The target is an ABM domain-containing protein from Gammaproteobacteria. Its binding site combines a helical surface with neighbouring strands and loops, and mixes nonpolar side chains with charged ones.

Target sequence: MTTTVIELVTYNLKAGISAEQLKAVHPQVNDFLMAQDGFMYRSLSNDKSGLLYDIVYWRDMASAKKASEAFMASTAGQALCQLTDMDSVTMRHMPVSTEAMICSSSSESSEPALI

The starting design is a minibinder of 74 residues: GDEEADRVLENAVEKEFPWYYGMYMLPFMTAPDGEEELLRNRERARRKFEETGSETAESIYNAAEYMLAVVRAQ

This is the structural model for those sequences.
Amino acid sequence: MTTTVIELVTYNLKAGISAEQLKAVHPQVNDFLMAQDGFMYRSLSNDKSGLLYDIVYWRDMASAKKASEAFMASTAGQALCQLTDMDSVTMRHMPVSTEAMICSSSSESSEPALI
Amino acid sequence: GDEEADRVLENAVEKEFPWYYGMYMLPFMTAPDGEEELLRNRERARRKFEETGSETAESIYNAAEYMLAVVRAQ
């Protein structure tokens, strides 16, 4: 079983940064991540306080680490970090115990997939 | 200088967050003496990894390698 890893990053924007400024960098950050080997899924959300929750699923920890290292040197990484209060950032990686998806990808065959 | 860089690196290692030090290195990608500073920071990260085994220090070393590659390609 591959060990899918969740990368959970929480952060605030710097004082004076607007939601429109953040929105403007989403496409280049998404494009960067989608090009990385092992990328599976990203969502960016916020809670009532405005704290951002940036959640990325990676196929394994090595993929997450490699992408993070490349991101630091990228134009996309620079654009996001310029808006971010870096002292507010927390990051953790969590191995996934189980996964489920709502969409079906079953084959025409009646035989179930074996693990 | 070196004292500030050591403090920022120690904090990045403590936080287990390589980006904390990555932000310290970003201005060097465009500075006139930036390549020399990136080399110094790569070596600082290498020493920290050698001393501690910190995966954060290793990631910072690798990020400096990416930054050097970008700078040298210009």

The binder faces the site mainly with helices 2 and 4. Each variant is built on the best design so far, the incumbent, and compared with it. All structures and binding outcomes here are computer predictions, with nothing measured.

## Variant 1

Problem: What happens when Tyr66Phe removes a hydroxyl from binder helix 4?

Solution: The mutation is predicted to be neutral, so tyrosine stays. Both rings rest on target Glu69 and Ala70. Phenylalanine also reaches target Lys66, and binder Trp19 picks up target Gly77. The hydroxyl appears dispensable.

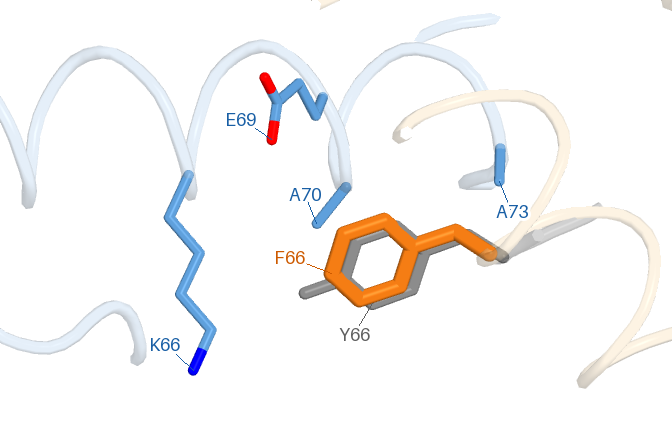
Tyr66Phe beside target Lys66, Glu69, Ala70 and Ala73, with the old side chain gray, the new one orange and target residues blue. Each close-up shows one of several predicted models, with close polar atoms joined by dashes; the text follows the consensus of the predictions, so the two can differ.

## Variant 2

Problem: How does Phe17Met, in the binder loop before helix 2, affect binding?

Solution: Expected binding is about the same, and the incumbent stands. Phenylalanine lies against target Met86, Val89 and Met91. The methionine cannot be placed reliably, so contacts do not explain the tie.

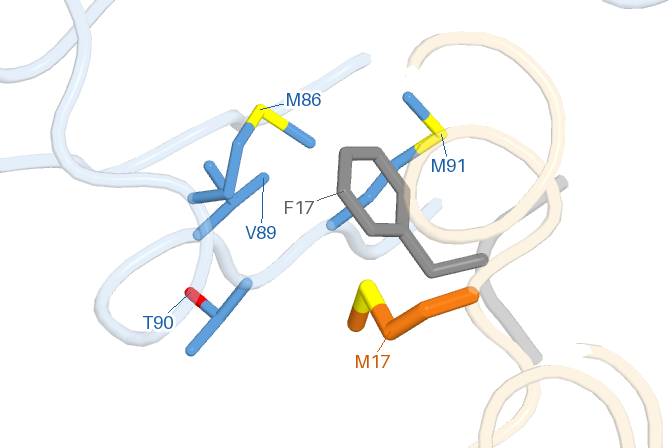
Phe17Met near target Met86, Val89, Thr90 and Met91.

## Variant 3

Problem: What does Tyr66Val do by exchanging a binder ring for a short, branched side chain?

Solution: Predicted binding holds level, and the mutation is left behind. Valine touches target Ala73 in place of Glu69 and Ala70, suggesting that the ring's particular contacts are not essential.

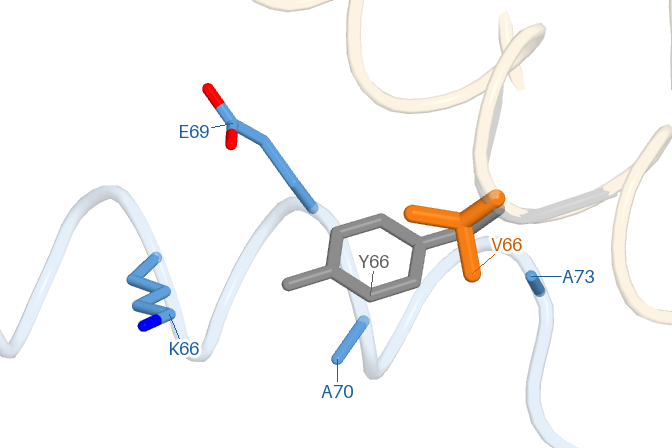
Tyr66Val with target Glu69, Ala70 and Ala73.

## Variant 4

Problem: How does Glu58Trp, a bulky substitution in binder helix 4, fare?

Solution: This variant is expected to be a weaker binder and is dropped. Glutamate forms a salt bridge with target Lys65. The tryptophan's position is uncertain, but an uncharged ring cannot supply that pairing, which may explain the loss.

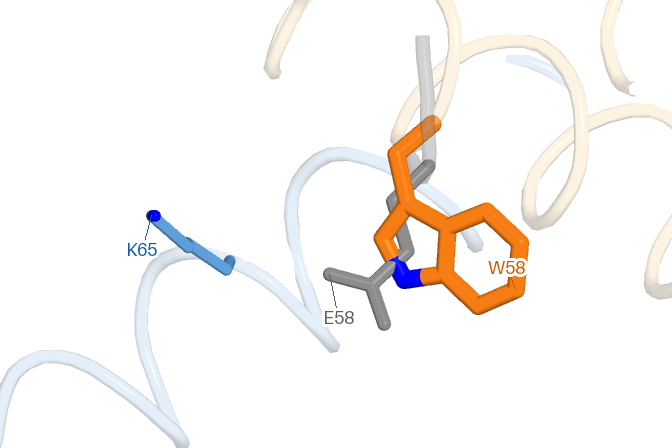
Glu58Trp near target Lys65.

## Variant 5

Problem: What if Glu58Asp shortens the same binder side chain?

Solution: The mutation is predicted to be beneficial and enters the incumbent. Aspartate keeps the salt bridge to target Lys65, although it sits near the like charge of target Glu69. Perhaps the shorter chain gives up less freedom in forming the bridge, but contacts alone do not explain the gain.

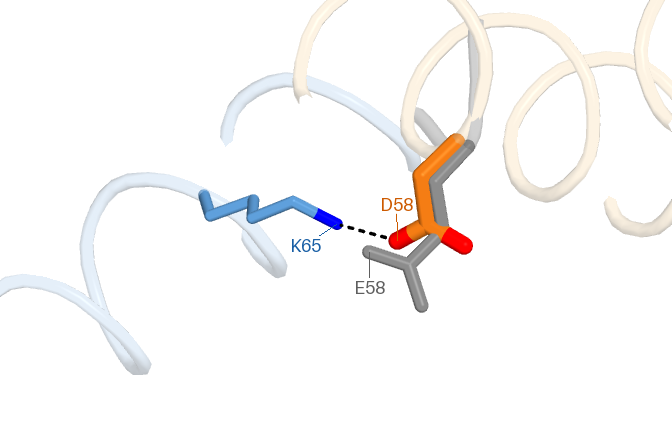
Glu58Asp beside target Lys65.

## Variant 6

Problem: What follows when Ala63Ile enlarges a side chain in binder helix 4?

Solution: A stronger binder is expected, and Ile63 is carried forward. In the incumbent, alanine touches only target Met72, whereas isoleucine reaches Glu69 too, probably filling space better. Binder Trp19 also shifts, leaving target Cys81 and Met86 for Ser68 and Met91 and gaining a hydrogen bond to the Ser68 backbone.

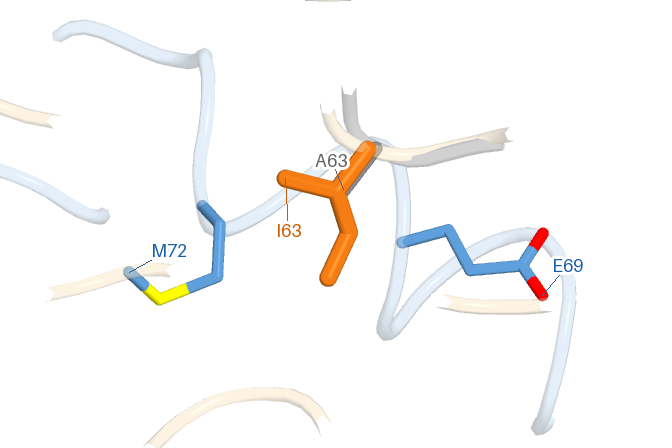
Ala63Ile with target Glu69 and Met72.

## Variant 7

Problem: How does binder helix 4 respond to the positive charge of Met67Arg?

Solution: The mutation is predicted to be strongly deleterious, so methionine remains. It covers target Met72 and Ala73, while arginine has no dependable placement. A charge probably suits this nonpolar patch poorly, since burying it means stripping away water.

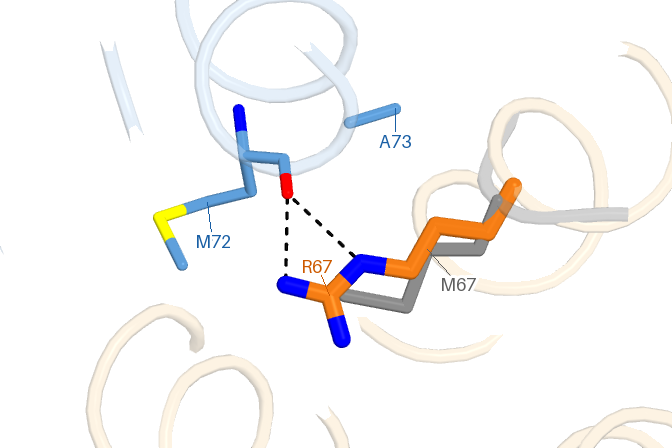
Met67Arg near target Met72 and Ala73.

## Variant 8

Problem: What does Phe17Asn do by putting a small polar residue in the binder loop?

Solution: The variant is expected to be a stronger binder and becomes the incumbent. Phenylalanine by now rests only on target Val89, and asparagine merely grazes Val89 and Met91. Binder Trp19 gains contact with target Val9, so the benefit may be indirect, through room for a neighbour to settle.

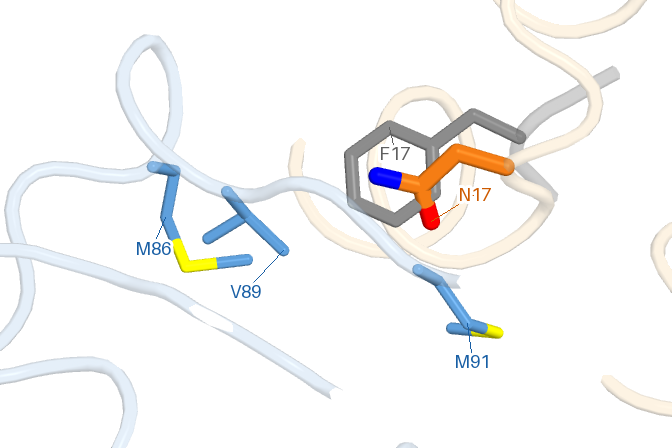
Phe17Asn beside target Met86, Val89 and Met91.

## Variant 9

Problem: What comes of Leu26Met, an exchange of nonpolar residues in binder helix 2?

Solution: Predicted to be beneficial, the mutation is kept. Methionine retains leucine's contacts with target Met72 and Gln78 and adds Cys81, plausibly because its unbranched chain reaches farther. Binder Tyr20 also gains a hydrogen bond to the backbone of target Val89.

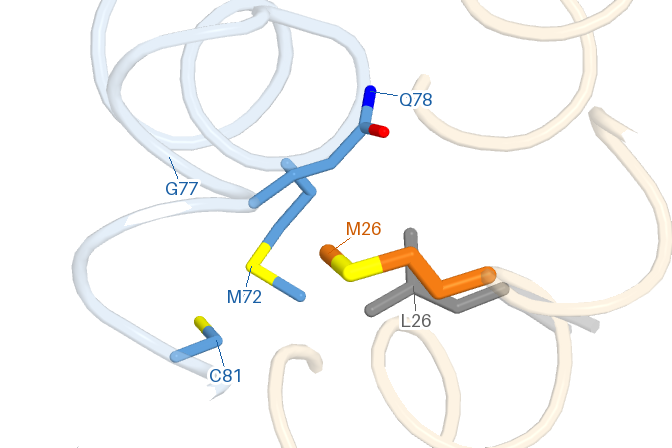
Leu26Met among target Met72, Gly77, Gln78 and Cys81.

## Variant 10

Problem: How does Trp19Phe + Glu37Ile, in binder helices 2 and 3, compare?

Solution: The pair is predicted to be neutral and is not adopted. Phenylalanine keeps contact with target Val9, Ser68, Met72 and Met91 and adds Val89, but loses Phe71 and the hydrogen bonds to Ser68. Binder position 37 has no stable contact either way. The bond to the target Val89 backbone passes from binder Tyr20 to Asn17, and gains may offset losses.

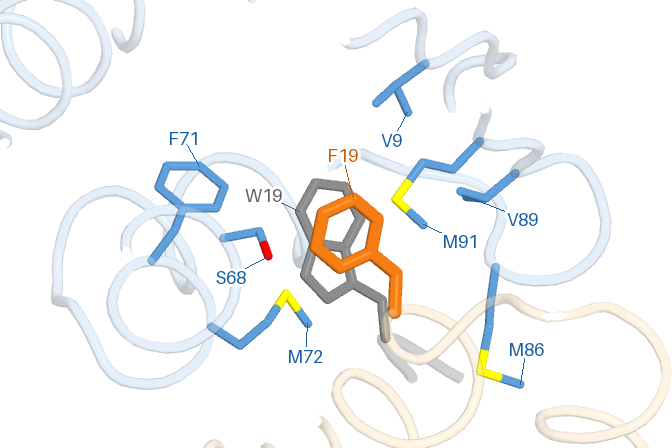
Trp19Phe among target Val9, Ser68, Phe71, Met72, Val89 and Met91.

## Variant 11

Problem: What about Trp19Tyr alone, which gives the binder a smaller ring bearing a hydroxyl?

Solution: No appreciable change in binding is expected, and tryptophan stays. Tyrosine hydrogen-bonds to target Glu7 instead of Ser68 and keeps the packing, except on Phe71. Binder Asn17 again takes over the bond to target Val89. The tryptophan's hydrogen bonds seem replaceable.

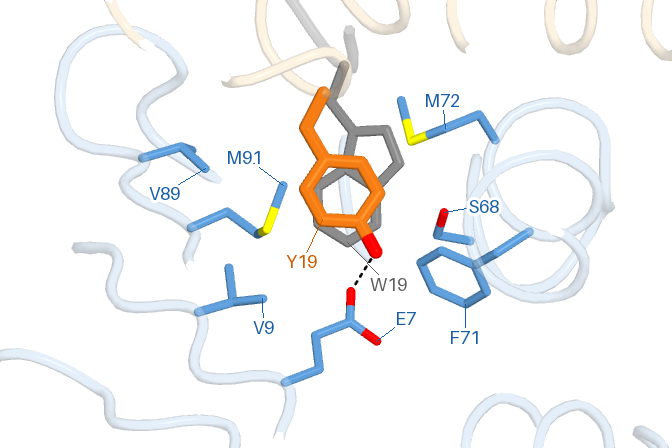
Trp19Tyr with target Glu7, Val9, Ser68, Met72 and Met91.

## Variant 12

Problem: Does Tyr20His, in binder helix 2, alter binding?

Solution: The prediction is neutral, leaving the incumbent in place. Histidine bonds to the backbone of target Val89 just as tyrosine does, so either polar ring apparently serves.

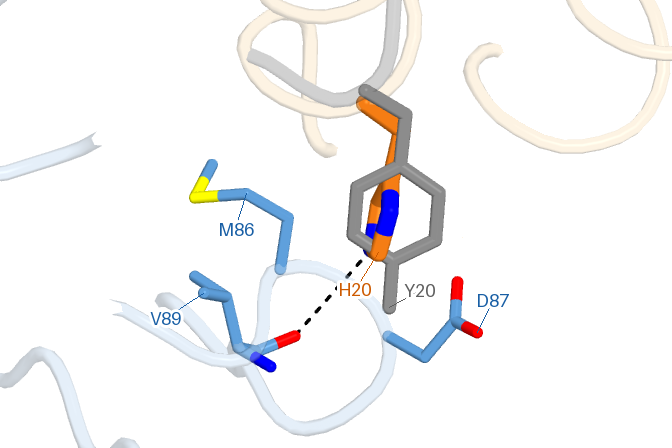
Tyr20His near target Met86, Asp87 and Val89.

## Variant 13

Problem: What happens when Met23Gly + Met26Ile replaces two methionines in binder helix 2?

Solution: The variant is expected to bind about as well and is set aside. Met23 lies on target Met72, Cys81 and Met86, whereas glycine only brushes Met72. Isoleucine preserves the contacts of binder Met26. Binder Tyr20 moves its hydrogen bond from target Val89 to Asp87 and packs there, which may compensate.

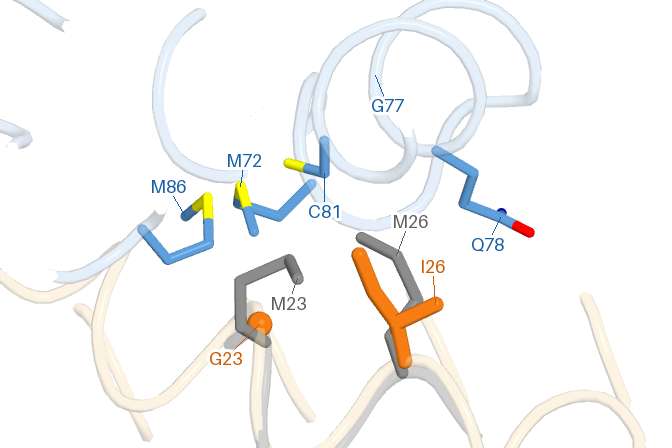
Met23Gly + Met26Ile beside target Met72, Gln78, Cys81 and Met86.

## Variant 14

Problem: What is the effect of Ile63Pro in binder helix 4?

Solution: A much weaker binder is expected, so isoleucine is retained. It sits against target Glu69 and Met72, while proline's placement is unresolved. Proline lacks the backbone hydrogen that helical bonding uses and probably distorts this part of the interface.

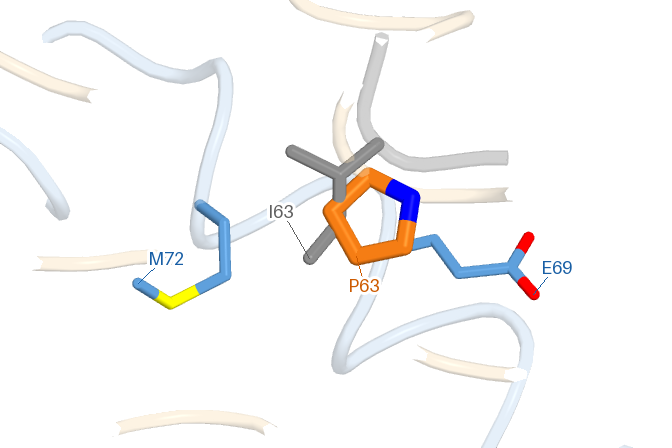
Ile63Pro near target Glu69 and Met72.

## Variant 15

Problem: What if Tyr66Ala trims the binder side chain to a methyl group?

Solution: The mutation is predicted to be neutral and is not kept. Packing on target Glu69 and Ala70 gives way to glancing contact with Glu69 and Ala73, and binder Tyr20 loses its bond to target Val89. Together with phenylalanine and valine, this suggests that position 66 contributes little.

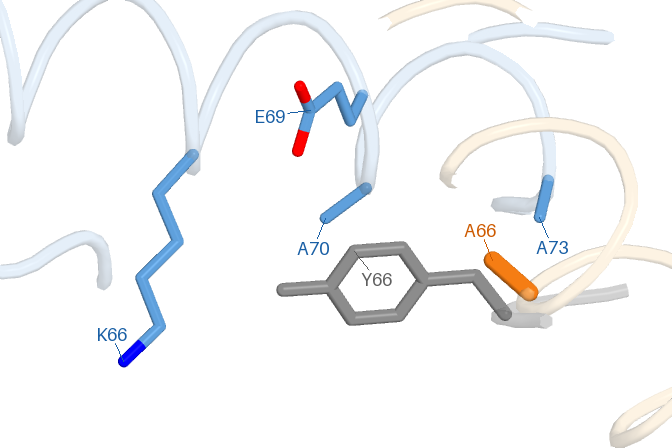
Tyr66Ala beside target Glu69, Ala70 and Ala73.

## Variant 16

Problem: How does Met29Ser + Asp58Ala, in binder helices 2 and 4, fare?

Solution: Together they are predicted to be deleterious, and both are discarded. Position 29 trades packing on target Ala73 for a hydrogen bond to Gln78, while alanine forfeits the salt bridge to target Lys65. Binder Tyr20 also loses its bond to target Val89. The missing bridge is a plausible cause, but the two mutations cannot be separated here.

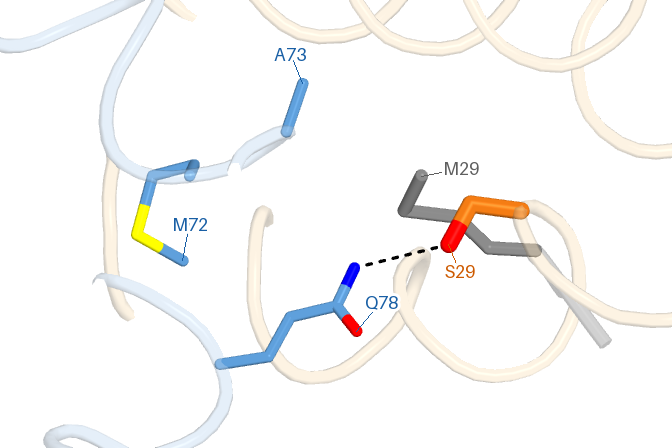
Met29Ser with target Met72, Ala73 and Gln78.

## Variant 17

Problem: What does Ile63Val do by removing one carbon from the binder?

Solution: The result is expected to be a weaker binder, and Ile63 stays. Valine still touches target Glu69 and Met72. However, binder Trp19 loses its packing on target Val9 and Ser68 and its bond to the Ser68 backbone, picking up Met86, while binder Pro18 gains target Met72 and Met91. Isoleucine's extra bulk may help seat helix 2.

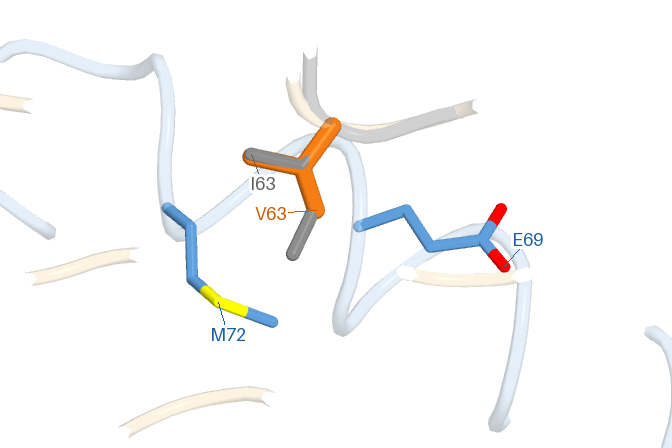
Ile63Val beside target Glu69 and Met72.

## Variant 18

Problem: What follows when Ser59Trp adds a large ring to binder helix 4?

Solution: The mutation is predicted to be highly deleterious and is rejected. Serine touches and hydrogen-bonds to target Glu69. Tryptophan instead spreads over target Met61, Lys65, Ser68, Met91 and His93, and binder Tyr20 loses its bond to target Val89. Broader contact apparently cannot repay the lost bonds and possible crowding.

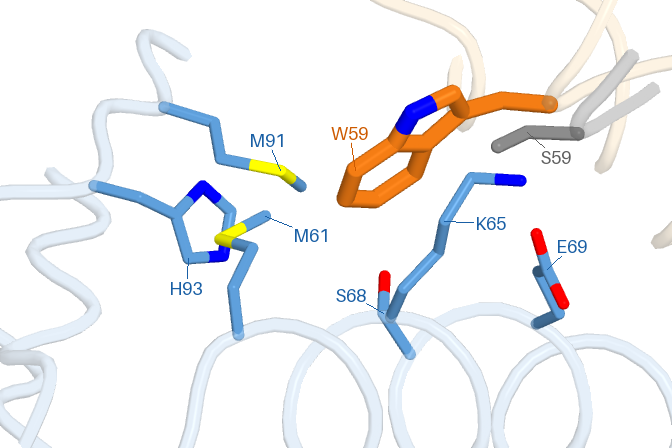
Ser59Trp among target Met61, Lys65, Ser68, Glu69, Met91 and His93.

## Variant 19

Problem: How does Asn11Lys + Trp19Ile, in binder helices 1 and 2, compare?

Solution: The variant is expected to be a stronger binder and becomes the incumbent. Isoleucine gives up target Ser68 and Phe71, keeps Val9, Met72 and Met91, and adds Val89. Binder Asn17 replaces Tyr20 in bonding to the target Val89 backbone, and binder Met23 gains target Thr84, though both shifts also accompany the neutral variants at position 19. A compact aliphatic group may fit this nonpolar cluster better. Binder position 11 makes no lasting contact before or after, but neither mutation is tested alone, so the credit belongs to the pair.

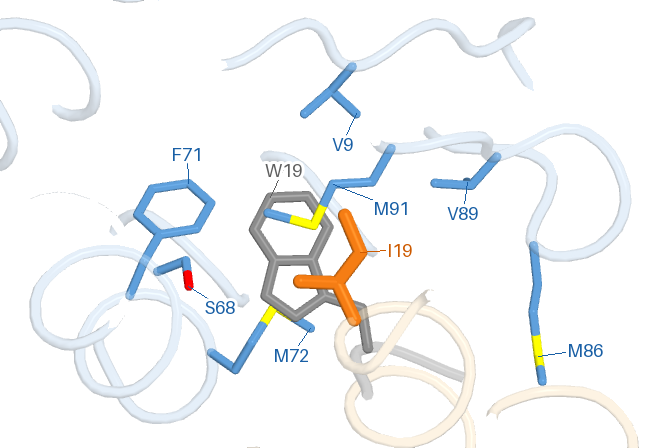
Trp19Ile among target Val9, Ser68, Phe71, Met72, Val89 and Met91.

## The resulting design

The best design carries Asn11Lys + Phe17Asn + Trp19Ile + Leu26Met + Glu58Asp + Ala63Ile. It is expected to be a far stronger binder than the start, and its interface is modelled with confidence.

Final sequence: GDEEADRVLEKAVEKENPIYYGMYMMPFMTAPDGEEELLRNRERARRKFEETGSETADSIYNIAEYMLAVVRAQ

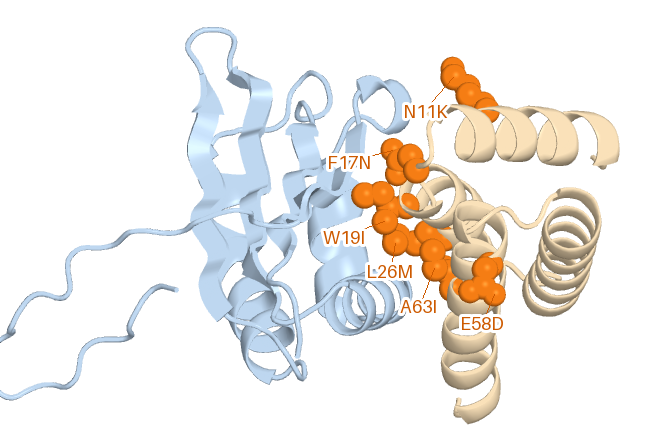
The final complex, with the target pale blue, the binder pale orange and side chains that differ from the start as orange spheres.

## What the target wants

The predictions favor nonpolar packing around target Met72. On the binder, that means isoleucine at 63 over alanine or valine, methionine at 67, and methionine at 26 over leucine, reaching target Cys81. Binder position 19 takes a hydrophobic group facing target Val9 and Met91, with isoleucine favored when paired with binder Lys11.

Around this core, the predictions favor small polar binder residues: aspartate at 58 for target Lys65, serine at 59 for target Glu69, and asparagine at 17 beside the target Val89 backbone. Binder position 66 is permissive, and position 20 accepts tyrosine or histidine. The changes to avoid are arginine at 67, proline at 63, a bulky ring at 59 and, probably, any loss of the negative charge at 58.